# Reviewing nanobody substitutions against flavin reductase

An arginine in a loop of flavin reductase stood out at this site: the starting nanobody met it with both a salt bridge and nonpolar packing. All structures and outcomes here were computed from models of the interface, not measured.

Target sequence: MPHTEGRARKSTHSPLRPSWRCPVCGILWPCSTAKLRLLGEYREDRPGLLTYLATVQKQAEADLAALNPGVALPDLTPRFVGWAQTR

Starting nanobody: QVQLQESGGGLVQAGGSLRLSCTTSGRTSGIYELSWFRQAPGEEREFVGAIYLRTGTTYYADSVKGRFTISRDNAKNTFYLQMNSLKTEDTAVYYCAAARFSSSDSDYGTSMYWGQGTQVTVSS

Numbering is sequential along each chain, not by an antibody scheme. The arginine, target Arg21, faced binder Glu33, Phe37 and Met112. CDR2 lay around the target's helical Leu67, while CDR3 reached target Leu28, Pro74 and Arg79.

## Y32V/Y59N

Y32V/Y59N gave a much higher predicted affinity than the start and became the running best. In CDR1, Tyr32 had rested against target Asn68, which valine only grazed. In CDR2, Asn59 exchanged tyrosine's packing on target Pro18 and Leu67 for a hydrogen bond to Ser19. The pose shifted, and binder Thr55 bonded to the Leu67 backbone. These polar contacts may explain the gain, though neither substitution was isolated.

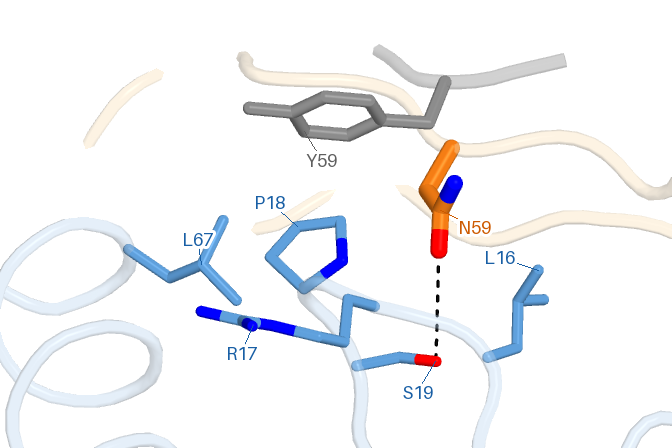
Y59N, with the old side chain gray, the new one orange, and target residues including Pro18, Ser19 and Leu67 blue. Only one of the repeated predictions is pictured each time, with dashes for its possible hydrogen bonds; the description keeps to bonds found in a majority of the models.

## Y52I/R54L

With Y52I/R54L in CDR2, predicted affinity fell far below that of the running best. Binder Tyr52 had packed against target Leu67, and binder Arg54 had hydrogen-bonded to the target's Pro69 backbone. The design could not be placed reliably, leaving its new contacts unknown.

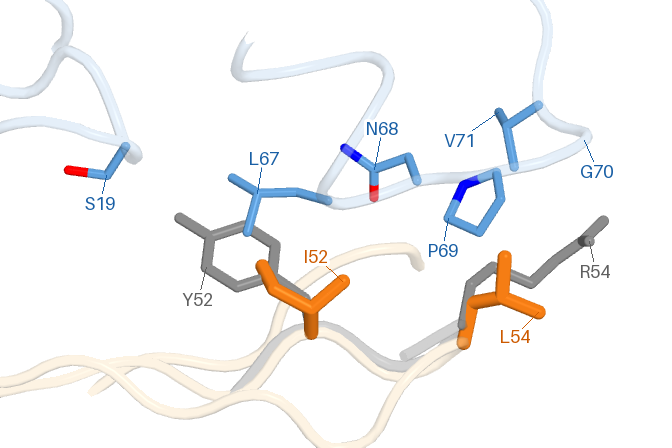
R54L and Y52I laid onto the earlier pose, near target Leu67, Pro69 and Val71.

## T55N/Y108F

T55N/Y108F was expected to be a much weaker binder. Asn55 moved threonine's hydrogen bond from the backbone of target Leu67 to that of Ala66. In CDR3, Phe108 lacked tyrosine's bonds to target Lys35 and the Pro30 backbone, and lay against Pro78 and Arg79. The missing hydroxyl plausibly contributed.

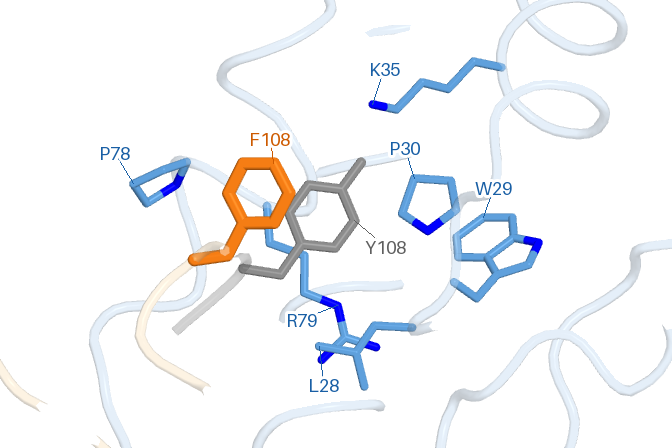
Y108F among target Pro30, Lys35, Pro78 and Arg79.

## Y52L/T55W

Predicted affinity was far lower for Y52L/T55W. Both original residues had touched target Leu67, and no dependable pose emerged without them. Tryptophan may have been too bulky for threonine's place against the backbone.

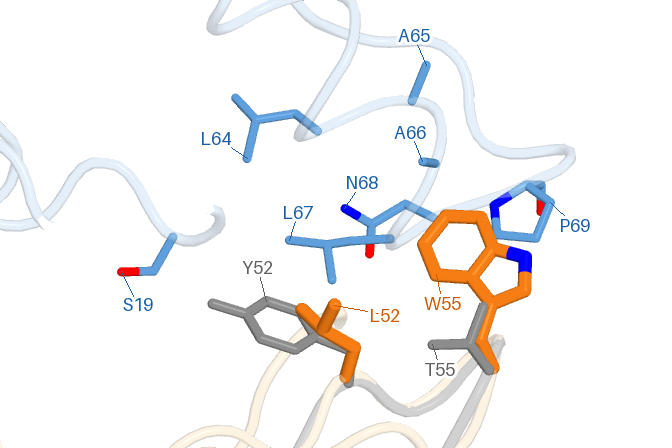
T55W and Y52L superimposed on the earlier pose, beside target Leu67 and Pro69.

## Y52I/T55V

Y52I/T55V lowered predicted affinity sharply. Valine resembles threonine in shape but has no hydroxyl to offer the target's Leu67 backbone, and isoleucine removed the ring packed against that residue. Either loss could have mattered, as the pose was uncertain.

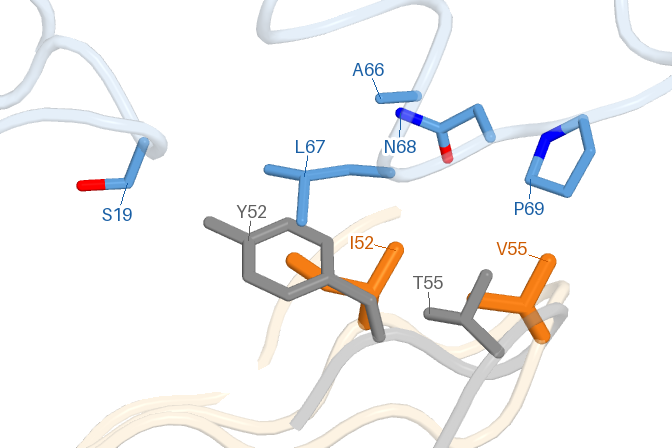
T55V and Y52I near target Ser19, Leu67 and Pro69.

## N59Y/F101L/M112E

A much weaker binder was predicted from N59Y/F101L/M112E. Restoring Tyr59 cost the hydrogen bond to target Ser19. In CDR3, Leu101 kept phenylalanine's contacts with target Leu73 and Pro74 but traded Asn68 and Val71 for Leu64. The pose shifted, and Glu112 lay against target Ile27 and Leu28, whereas methionine had touched Arg21.

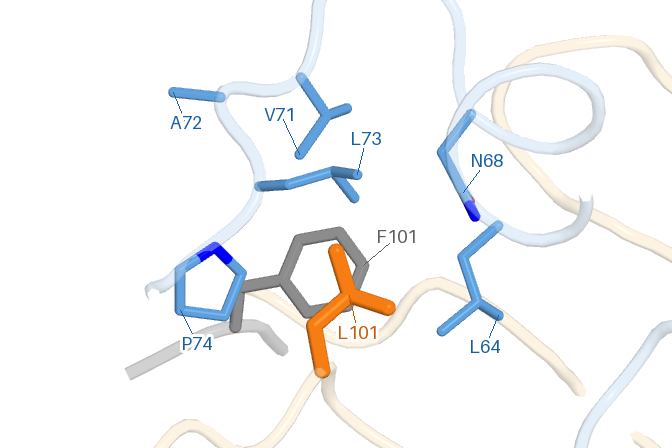
F101L beside target Leu64, Val71, Leu73 and Pro74.

## F101I/Y108F/G109L

The CDR3 substitutions F101I/Y108F/G109L lowered predicted affinity. Ile101 retained only target Val71. In a shifted pose, Phe108 took over the patch that Phe101 had covered, giving up tyrosine's bonds to target Pro30 and Lys35. A new hydrogen bond from the binder's Leu109 backbone to target Arg21 apparently did not compensate.

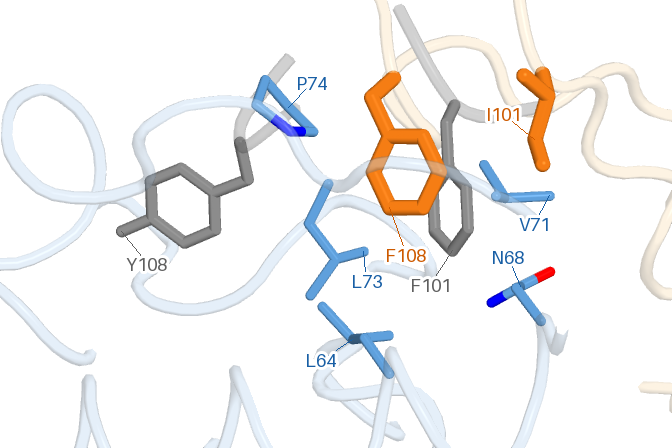
Y108F and F101I near target Val71, Leu73 and Pro74, with the old binder laid onto the new pose.

## R54K/S106D/T110V

R54K/S106D/T110V was expected to be a stronger binder and became the running best. Lys54 stayed against target Pro69 and Val71 without arginine's backbone bond. In CDR3, position 106 made no lasting contact before or after, and Val110 touched target Leu28 as threonine had. Valine may suit that nonpolar neighbour better, and binder Asn59 gained a bond to the target's Ser19 backbone, but no single substitution could be credited.

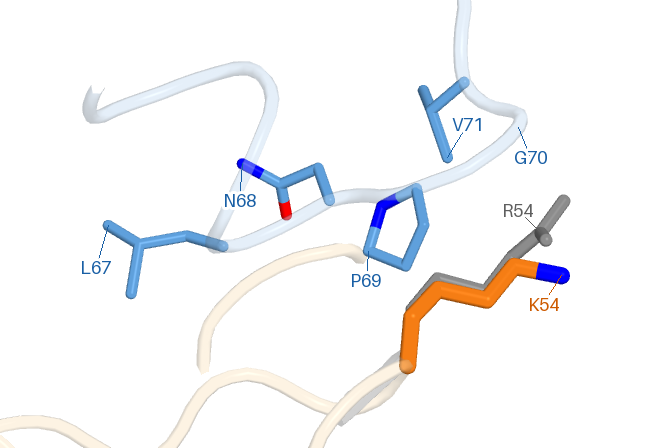
R54K alongside target Asn68, Pro69 and Val71.

## Y52I/Y108N

Against the new running best, Y52I/Y108N had far lower predicted affinity. It removed the rings resting on target Leu67 and Pro30, and its placement was unresolved. Asparagine was probably too short to reproduce tyrosine's hydrogen bonds.

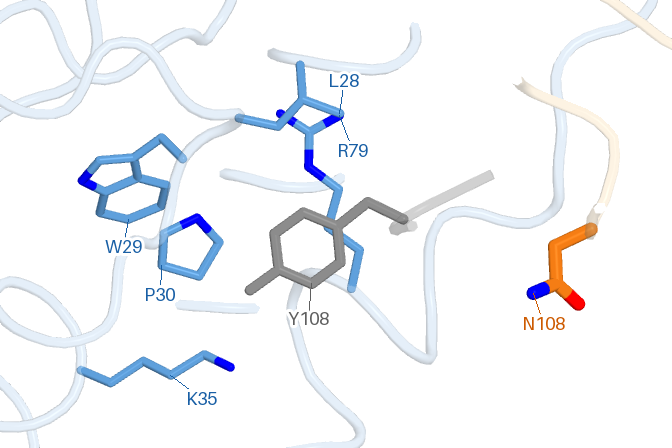
Y108N laid onto the earlier pose, near target Leu28, Pro30 and Lys35.

## Y52Q/K54H/Y108F

Y52Q/K54H/Y108F was modelled as a far weaker binder. The replaced side chains had engaged target Leu67, Pro69 and Lys35, respectively. Disturbing CDR2 and CDR3 together may have been too much, but no trustworthy pose showed how.

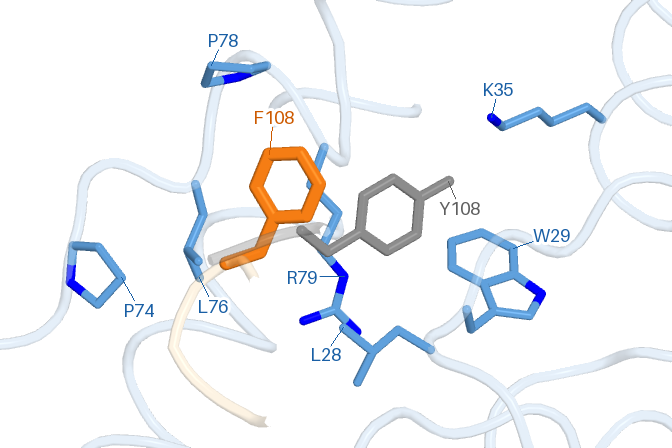
Y108F with target Leu28, Lys35, Pro78 and Arg79.

## Y52W/F101I

Predicted affinity dropped steeply with Y52W/F101I. Trp52 kept target Leu67 and added Ser19, but Ile101 held only Pro74 from phenylalanine's patch. Binder Tyr108 also lost its bond to the target's Pro30 backbone. The contacts pointed more toward CDR3 than toward tryptophan, without settling the matter.

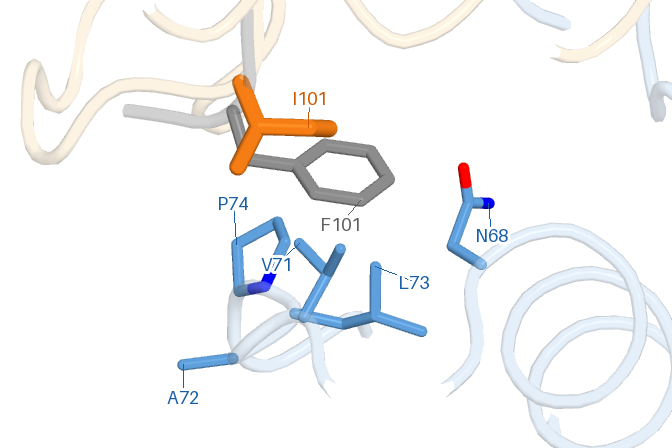
F101I facing target Val71, Leu73 and Pro74.

## N59Y/D105S/M112E

N59Y/D105S/M112E was expected to be a weaker binder. Tyr59 packed against target Pro18 and Leu67 but gave up asparagine's hydrogen bonds to Arg17 and Ser19. In CDR3, Ser105 lost aspartate's contact with target Pro78. Glu112 formed a salt bridge with target Arg21, which seemingly could not offset these losses.

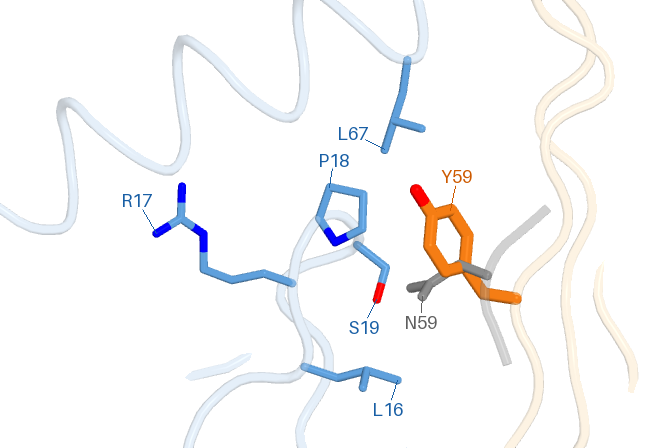
N59Y beside target Arg17, Pro18, Ser19 and Leu67.

## T57I/M112E

Predicted affinity rose with T57I/M112E, and both substitutions were carried forward. In CDR2, Ile57 touched target Leu67 as threonine had, now with a wholly nonpolar side chain. Glu112 replaced methionine's packing on target Arg21 with a salt bridge, and binder Val32 settled against target Val71. Both substitutions made chemical sense, although their shares were unknown. M112E had also appeared in designs predicted to be weaker, each lacking Asn59.

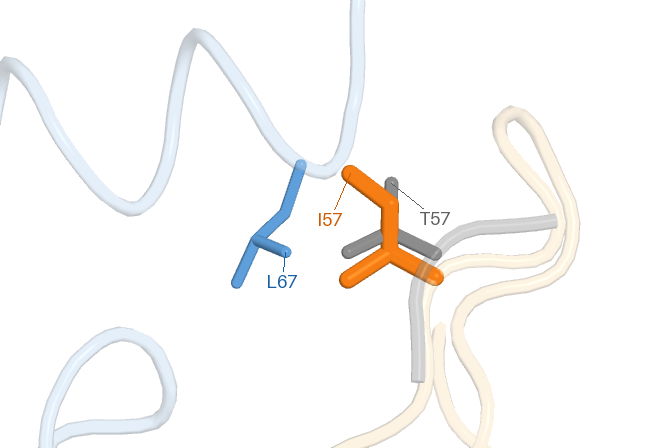
T57I next to target Leu67.

## F101Y/G109E

F101Y/G109E left predicted affinity far below that of the running best. Tyr101 kept phenylalanine's packing and added a hydrogen bond to target Asn68. Glu109 found no steady partner where glycine had brushed target Pro74. Meanwhile, binder Tyr108 lost its hold on target Leu28 and Pro30, suggesting that CDR3 had been unsettled.

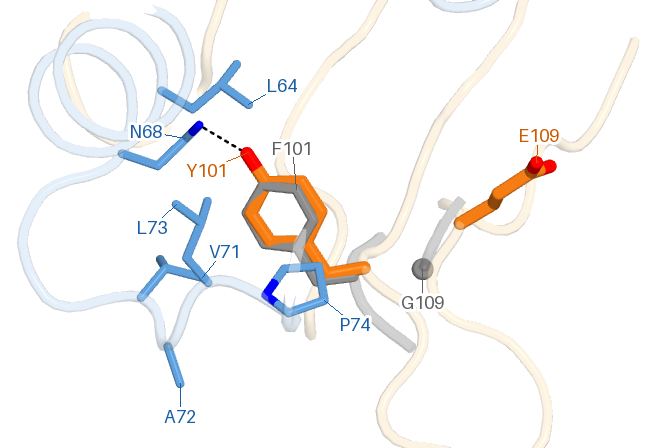
F101Y and G109E near target Asn68, Val71 and Pro74.

## V32N/F101Y/G109D

A far weaker binder was expected from V32N/F101Y/G109D. Binder Val32 and Phe101 had both rested on target Val71, and the design had no reliable pose. Added polarity beside this nonpolar patch, or the loss of glycine's flexibility, might have been responsible.

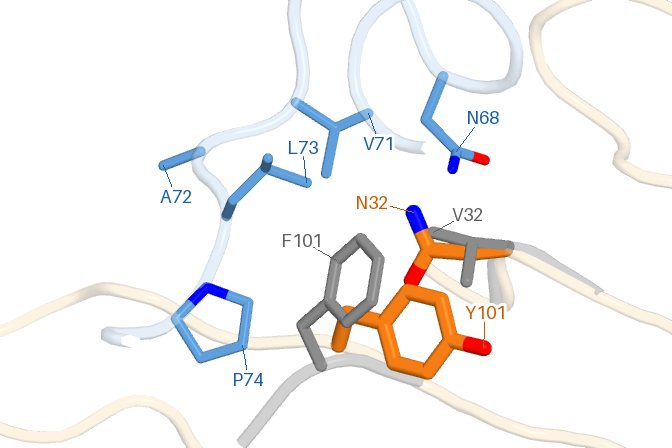
F101Y and V32N placed on the earlier pose, by target Asn68, Val71 and Leu73.

## Y52R/N59S

For Y52R/N59S, predicted affinity was much lower. Arginine put a charge where Tyr52 had covered target Ser19 and Leu67, and serine may have been too short for Asn59's hydrogen bonds. The pose was too uncertain to confirm either explanation.

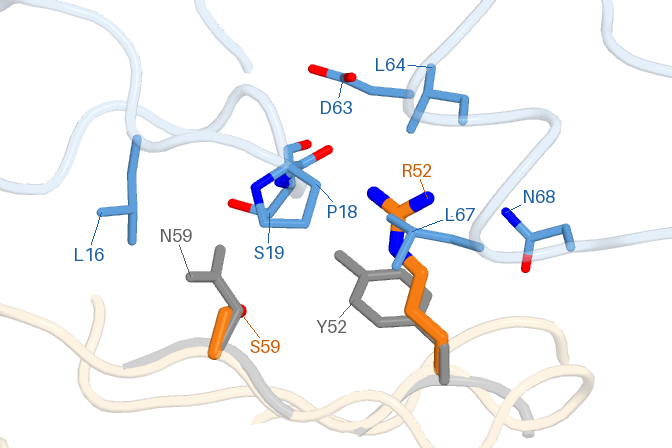
Y52R and N59S overlaid on the earlier pose, near target Pro18, Ser19 and Leu67.

## Y32V/R54K/T57I/Y59N/S106D/T110V/M112E

The best design overall was the one completed by T57I/M112E. Its predicted affinity was far higher than that of the start, and its interface was modelled with confidence.

Final nanobody: QVQLQESGGGLVQAGGSLRLSCTTSGRTSGIVELSWFRQAPGEEREFVGAIYLKTGITNYADSVKGRFTISRDNAKNTFYLQMNSLKTEDTAVYYCAAARFSSSDDDYGVSEYWGQGTQVTVSS

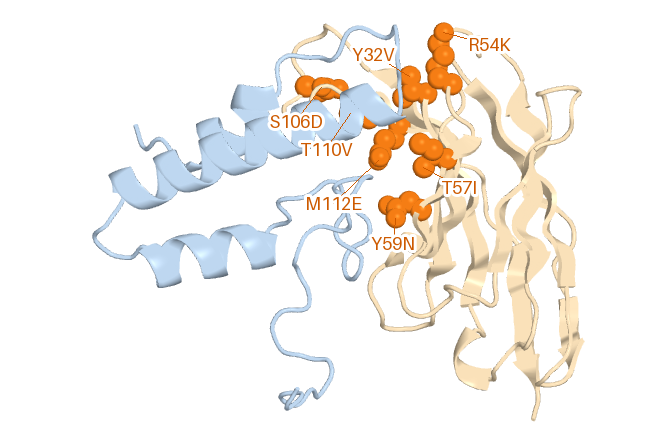
The final complex, with the target pale blue, the binder pale orange, and side chains that differ from the start as orange spheres.

## What this target wanted

The predictions favored acidic side chains at binder positions 33 and 112 around target Arg21, with framework Phe37 and Phe47 packed alongside. Binder Asn59 supplied a compact amide for the target's Arg17–Ser19 loop. Around target Leu67, the preferred binder residues were aromatic Tyr52, hydrogen-bonding Thr55 and nonpolar Ile57. Binder Val32, Lys54 and Phe101 covered the target's Pro69–Pro74 loop, binder Val110 met target Leu28, and binder Tyr108 bonded to target Pro30 and Lys35.

The predictions argued against replacing binder Tyr52, Thr55, Asn59, Phe101, Tyr108 or Gly109, even with similar residues. Every design that did so had lower predicted affinity, although these substitutions always came in combination, so each individual preference remained an inference.